The target is a bacterial outer membrane lipoprotein-sorting protein.

Target sequence: MTLLQKASLAYTLIALAGSAYAEPELTVNDIITKANNVAFYQGNDGRAETRMKIVDSSGREQIRQFTILRKDNEDGGNQQFYVLFQRPSDVKRTAFLVKKNVGGDDDRWLYLPSLDLVKRISAGDKRTSFVGSDFYYEDVSGRALSEDRHELLETTDTHYVIDNHPKDPASVEFKHYKVWVNKSTFLPERTEYFDEQEKLFRSVESLEHNIIDGYATVTKMKVSDFRTGGFTLSEIRFIKYDIGLPDSVFSERSLRSPPQEWLKRPEK

Starting binder: DRELRERFRLLLFDIRILIKEALRRGNSRLFEFLRRFFEKDREIFNGPSDDSERRYREVFREFREELHEILREEERR

Co-folded model of the target and the binder:
């Protein structure tokens, strides 16, 4: 072999060794951070209208329609949420305010219009029914990543499967939960909750998503309660990101006096 | 009559939220308050209809005031 042939072979082996060097795989923390951002932190703020159909084990149906406003103080960090119920008439003007405090307990207030009562939802109550639905108060703003330990159980062809154990088991009704994160979009598509006996008792499913303002956005969801046999279907429409929400929207005043100019459907 | 039924439905929804909380927390004062409210409501519903709207307004005003006091005391705990 000539000197050039030996140099060429050596260069080829170096190139192959460089090609065989694998890129680091995503850590569980990378995956859960991306999923959390896709679910709760897209854009700087946003608005949506939600229609919930609540179905009990007898097939009896109830409807809730509300508008939700979100504003991020920082990506992956503190946020503010405001919810105003619009239908049916018996929940009309019920309002809900969340101030999400990463690293501490979130602040939650519920306005009960017939009583003219602003009521605090304590941290101990965050995993109770949101206005009679199978959603919980905590589901509105999402569970902070810091509240759980996260473990990658499995990577399928289509999903990362993350197992999550609460750091404070006494603060929740579940032993642990599993979440299926789509590998392409990082949308959380399915969550399953297990009790102390490892029995599945609750699930959250994303049934549809669409690209809205350039963001992958869940537009239909189902929450199932296997202990009662009931479920809630949620359809999310009139979604718009980056509408310029002022901090003044996210105040106790807005609970009694809804900020109507920010609640209107987007034109066009 | 129709307006009274609508106001009553709105109140019942808010009261149901408070009942669930009272049962979950074991708040006996709130639970006893709600029991008295439903007993009074049943009494008015089964009574003479020609004065029921006035009596409902009086009961709702009194119950709302007491309810706010109970809940203010609960927040101090």
């Amino acid at each position: 072999m000539t000197l050039l042939q030996k140099a060429s072979l050596a260069y080829t082996l170096i190139a192959l060794a460089g090609s065989a060097y694998a890129e680091p795989e995503l850590t569980v923390n990378d995956i859960i951070t991306k999923a959390n951002n896709v679910a709760f932190y897209q854009g700087n703020d946003g608005r949506a209208e939600t229609r919930m159909k609540i179905v009990d084990s007898s097939g009896r149906e109830q409807i809730r329609q509300f508008t939700i406003l979100r504003k991020d103080n920082e990506d992956g960090g503190n946020q503010q949420f405001y919810v105003l119920f619009q239908r049916p008439s018996d929940v009309k003007r019920t309002a809900f305010l969340v101030k999400k405090n990463v690293g501490g307990d979130d602040d939650r207030w519920l306005y009960l219009p017939s009583l003219d009562l602003v009521k605090r939802i304590s941290a101990g109550d965050k995993r109770t029914s949101f206005v009679g639905s199978d959603f919980y108060y905590e589901d509105v703003s999402g569970r902070a990543l810091s509240e759980d330990r996260h473990e990658l159980l499995e990577t399928t062809d289509t999903h990362y499967v993350i197992d999550n154990h609460p750091k404070d088991p006494a603060s929740v009704e579940f032993k642990h939960y599993k979440v299926w994160v789509n590998k392409s979009t990082f949308l959380p598509e399915r969550t399953e909750y297990f009790d102390e006996q490892e029995k599945l008792f609750r699930s959250v499913e994303s049934l549809e998503h669409n690209i809205i303002d350039g963001y992958a956005t869940v537009t239909k969801m189902k929450v199932s309660d296997f202990r009662t046999g009931g479920f809630t279907l949620s359809e999310i429409r009139f979604i718009k990101y980056d509408i310029g929400l002022p901090d003044s929207v996210f105040s106790e005043r807005s609970l009694r006096s809804p900020p109507q100019e920010w609640l209107k459907r987007p034109e066009k | 009559d129709r307006e009274l039924r609508e106001r009553f439905r709105l109140l019942l929804f808010d009261i149901r939220i408070l009942i669930k909380e009272a049962l979950r927390r074991g708040n006996s004062r709130l639970f006893e308050f709600l029991r008295r409210f439903f007993e009074k409501d049943r009494e008015i519903f089964n009574g003479p209809s020609d004065d029921s709207e006035r009596r409902y307004r009086e009961v709702f005003r009194e119950f709302r005031e007491e309810l706010h006091e109970i809940l203010r005391e609960e927040e101090r705990r």

All structures and binding outcomes here are computed predictions, and none has been measured experimentally.

Problem: The starting binder, our first parent sequence, cannot be placed reliably on the target, so E75 in its helix 3 has no known partner. What does E75K do?

Solution: It is predicted to diminish binding and is dropped. The variant has no dependable placement either, so contacts cannot explain the effect of this charge reversal.

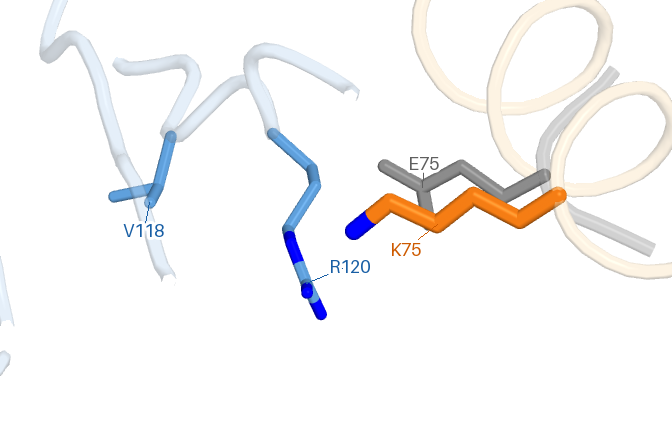
E75K near target V118 and R120, with the old side chain gray, the new one orange and target residues blue. The close-ups each come from a single predicted structure, whose polar contacts are dashed; the text follows the consensus of the predictions, so the two can differ.

Problem: Binder L11 and E21, in helix 1, also lack defined contacts. How does L11T+E21Y fare?

Solution: This variant is a poorer predicted binder, and the parent sequence stays. Its position remains uncertain, and neither substitution can be blamed individually.

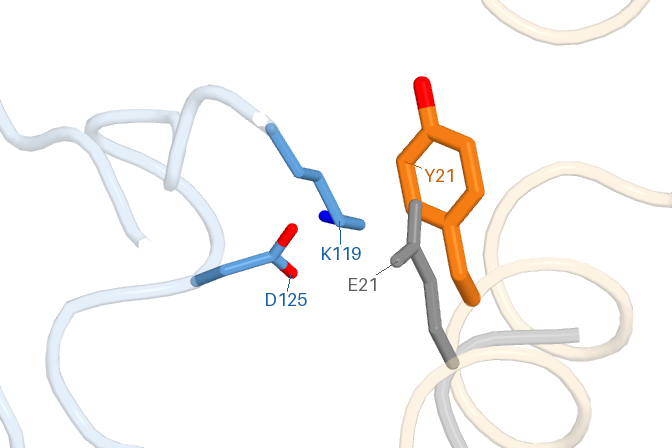
E21Y with target K119 and D125.

Problem: What happens with E21F+R24H, at two helix 1 positions with no established partners?

Solution: The pair is predicted to boost binding greatly and becomes the parent sequence, now with a well-defined placement. F21 lies against target L110, K119, I121, D125, T128 and Y137. H24 rests on target R127 and T128 and hydrogen-bonds to the backbone of G124 and R127. A phenyl ring probably suits this partly nonpolar patch better than a carboxylate beside D125, though the two substitutions share the credit.

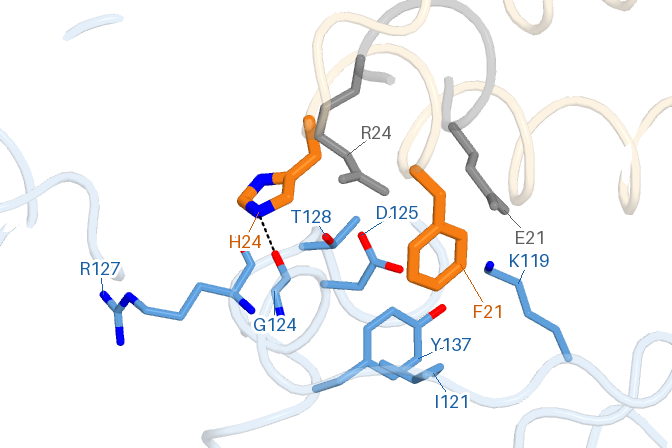
E21F+R24H among target K119, I121, G124, D125, R127, T128 and Y137.

Problem: Binder D14, in helix 1, contacts target L112, S114 and L115 and hydrogen-bonds to the backbone of the last two. Binder L71, in helix 3, touches target L117. What follows from D14L+L71W?

Solution: The variant is expected to be a much weaker binder and is discarded. It no longer docks convincingly. Leucine cannot replace aspartate's side-chain hydrogen bonds, and the bulky tryptophan may also fit badly.

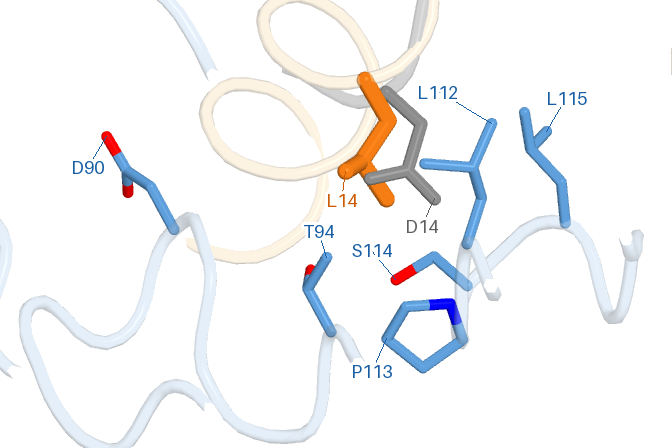
D14L with target D90, T94, L112, P113, S114 and L115.

Problem: Binder R25, in helix 1, contacts target G124, hydrogen-bonds to S122 and forms a salt bridge with D125. What if it changes along with D14, in D14I+R25Q?

Solution: This is predicted to be severely damaging, so the parent sequence stands. The defined placement is lost. Both variants with a nonpolar residue at 14 suggest that aspartate matters, but here the removal of R25's positive charge could also be responsible.

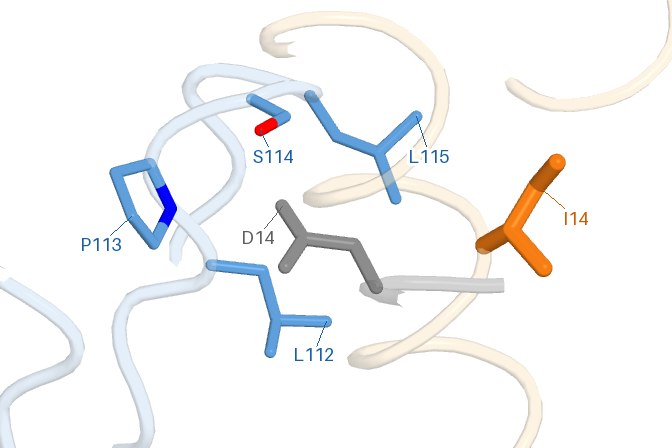
D14I, with the variant overlaid on the earlier design's pose, beside target L112, P113, S114 and L115.

Problem: Binder L12 in helix 1 and P48 in a loop make no lasting target contact, while binder R64 in helix 3 hydrogen-bonds to the backbone of target L115. How does L12R+P48L+R64K compare?

Solution: It is a better predicted binder, and all three substitutions are carried forward. None of the new residues holds onto the target. Binder F33 now meets target L115 and L117, and F37 meets L115, while D14 and F21 give up some contacts. Extra nonpolar packing may help, but no single substitution can be credited.

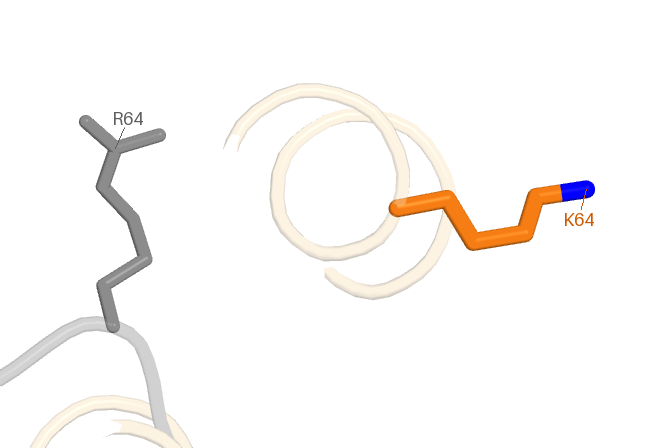
R64K, with the old binder overlaid on the new pose and no target residue close enough to draw.

Problem: Neither binder S49, in a loop, nor L67, in helix 3, consistently touches the target. What is the effect of S49D+L67T?

Solution: It is predicted to diminish binding sharply and is rejected. The binder can no longer be placed with confidence. Direct contacts do not explain this; one possibility is that threonine, which is less suited to helices than leucine, unsettles the fold.

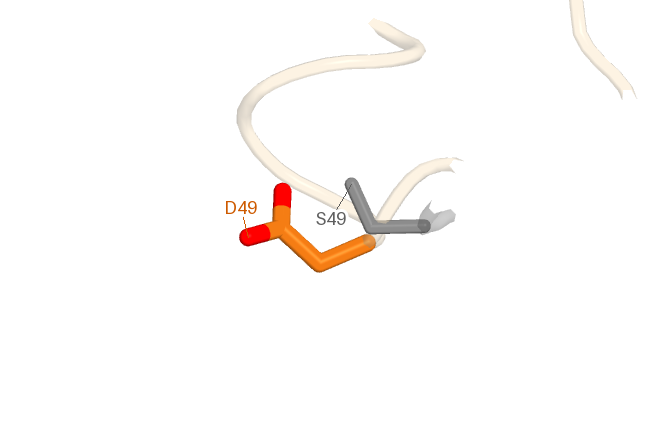
S49D, with the variant overlaid on the earlier design's pose and no target residue near enough to show.

Problem: In binder helix 1, R9 hydrogen-bonds to target S89 and pairs with D90, and K20 lies against target S129. F37, in helix 2, touches target L115. What about R9Y+K20S+F37Y?

Solution: The variant is expected to be a weaker binder and is not kept. Y9 rests on D90 without a salt bridge, S20 only grazes T128, and Y37 leaves the target. Losing the charge pair and the packing on L115 may both contribute.

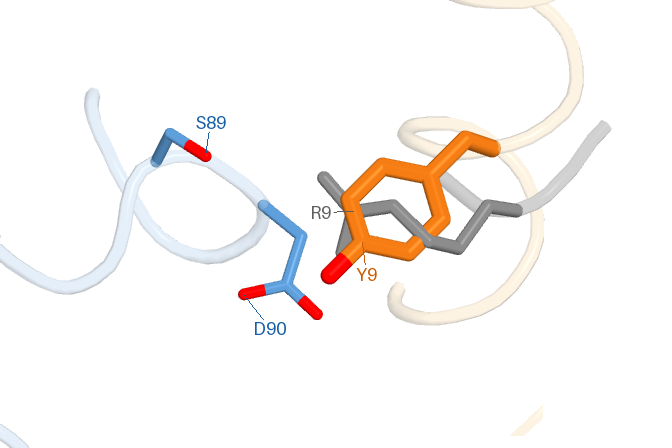
R9Y beside target S89 and D90.

Problem: Binder F13, in helix 1, sits against the target's R64, D90, V91 and V131. What does F13T change?

Solution: It is predicted to be tolerated, with no clear gain, so the parent sequence keeps F13. T13 contacts only D90 and hydrogen-bonds to it. That bond may offset the lost ring packing.

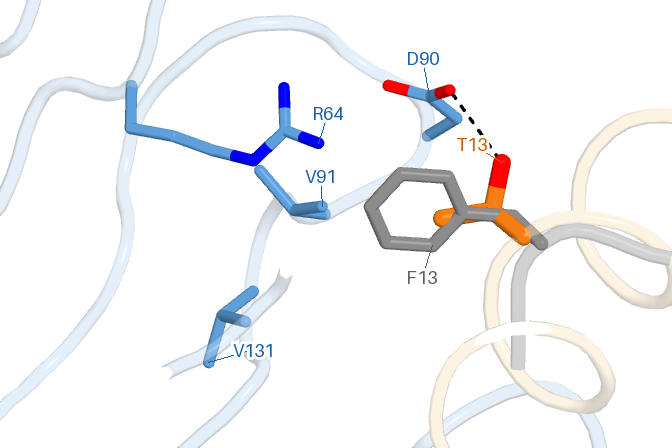
F13T with target R64, D90, V91 and V131.

Problem: Binder Y56, in helix 3, has no regular partner on the target. How does Y56A perform?

Solution: Predicted binding is essentially unchanged, and the substitution is not adopted. A56 also stays clear of the target. Contacts with target L115 pass from binder F33 to K64 and L67, hinting that these peripheral contacts are interchangeable.

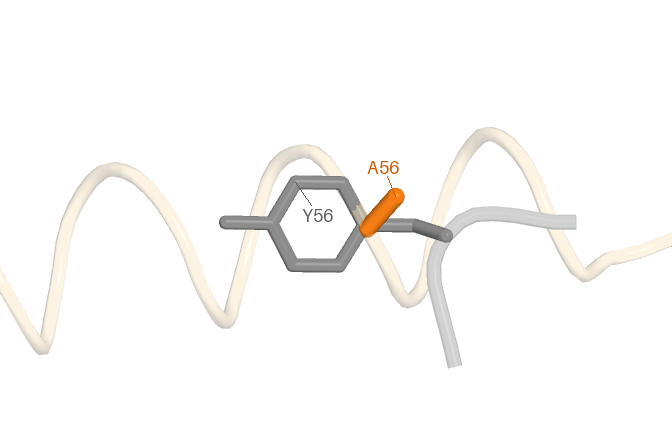
Y56A, with no target residue within drawing range.

Problem: Binder F21 currently contacts target K119, I121, D125, T128 and Y137. What comes of F21H?

Solution: The substitution is predicted to be damaging, and F21 stays. H21 keeps K119 and Y137 and gains a hydrogen bond to the latter, but loses I121, D125 and T128. The smaller, more polar ring probably covers this patch less well.

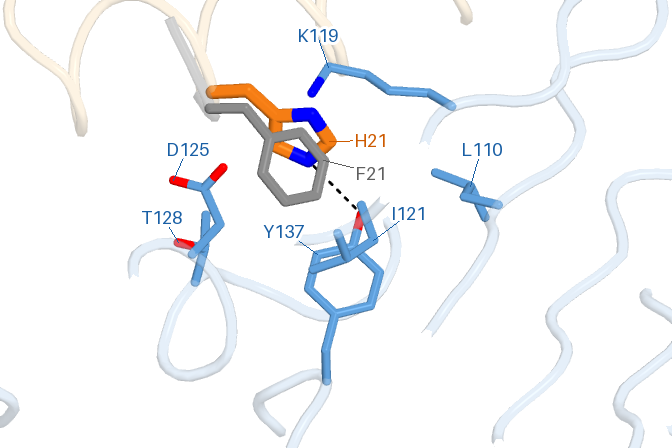
F21H among target L110, K119, I121, D125, T128 and Y137.

Problem: Binder R9, K20 and F37 still engage target S89 and D90, S129, and L115, respectively. How does R9K+K20L+F37Y fare?

Solution: It is a poorer predicted binder and is set aside. K9 merely brushes D90 despite its charge, L20 skims T128, S129 and G132, and Y37 again disengages. Arginine may reach D90 better than lysine, but both variants at position 9 also carry F37Y and replace K20, so the cause is unresolved.

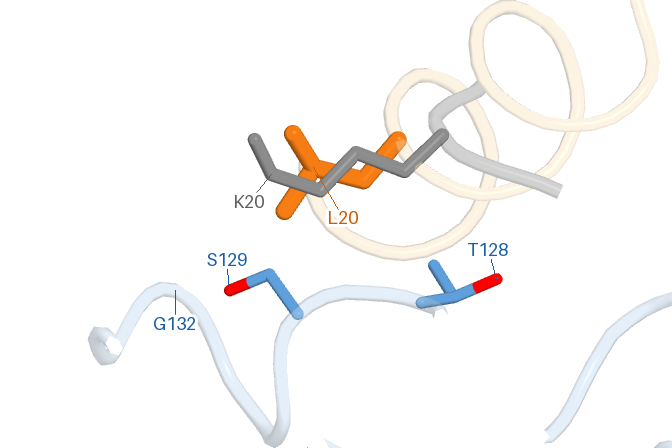
K20L near target T128, S129 and G132.

Problem: Binder L10, in helix 1, touches target D90 and hydrogen-bonds through its backbone to S114. What does L10P do?

Solution: It is predicted to be advantageous and joins the parent sequence. P10 keeps the same contacts while its neighbours adjust. Binder R9 packs against D90 but loses its bond to S89, L11 gains a backbone hydrogen bond to S114, and D14 trades a hydrogen bond to S114 for packing. Proline often bends a helix, and here it may present the backbone more favorably to the S114 loop region.

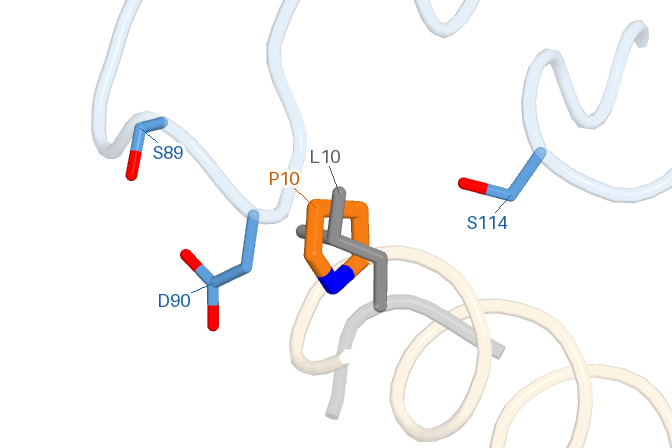
L10P with target S89, D90 and S114.

Problem: Binder P10 contacts target D90 and S114, while F33 and K40 in helix 2 now have no persistent partners. What results from P10L+F33N+K40A?

Solution: The combination is predicted to diminish binding and is not retained. L10 makes the same contacts as P10, and N33 and A40 stay off the target. Binder L11 loses its backbone bond to S114, and R9 regains S89 but stops packing on D90. This reversal fits a benefit from proline, although the helix 2 substitutions may contribute.

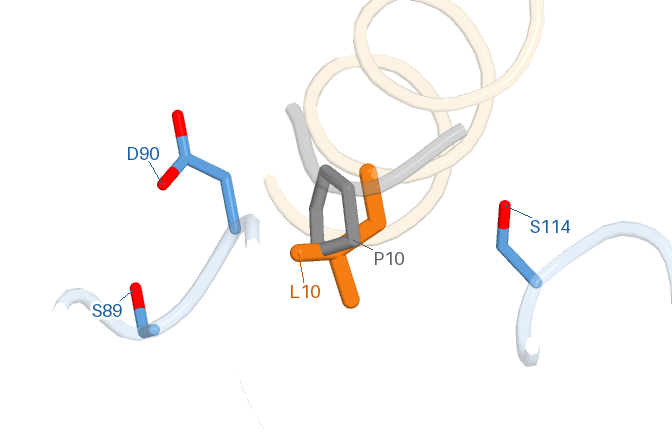
P10L with target S89, D90 and S114.

The best design carries L10P+L12R+E21F+R24H+P48L+R64K and is expected to be a much stronger binder than the start.

Final binder: DRELRERFRPLRFDIRILIKFALHRGNSRLFEFLRRFFEKDREIFNGLSDDSERRYREVFREFKEELHEILREEERR

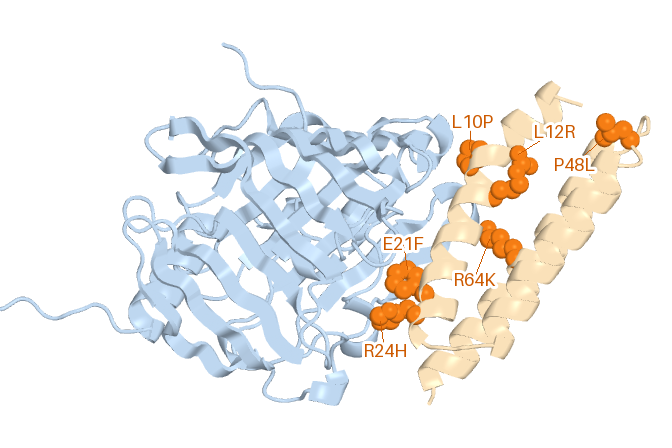
The final complex, with the target pale blue, the binder pale orange and side chains that differ from the start as orange spheres.

The predictions favor an interface carried by binder helix 1. At one end, R9 pairs with target D90, P10 and L11 offer backbone hydrogen bonds to S114, and D14 bonds to the backbone of S114 and L115. In the middle, nonpolar I17 and L18 cover target L112, V131, L115 and L117, while position 13 accepts phenylalanine or threonine. At the other end, F21 spreads across the patch around target I121 and Y137, H24 bonds to the backbone of G124 and R127, and R25 pairs with D125. Helix 3 adds L67, H68 and L71 against target L115 and L117.

The predictions argue against histidine at binder position 21. With less certainty, because these substitutions came in combinations, they also disfavor nonpolar residues at 14, replacing arginine at 9 or 25, tyrosine at 37, and the pair S49D+L67T.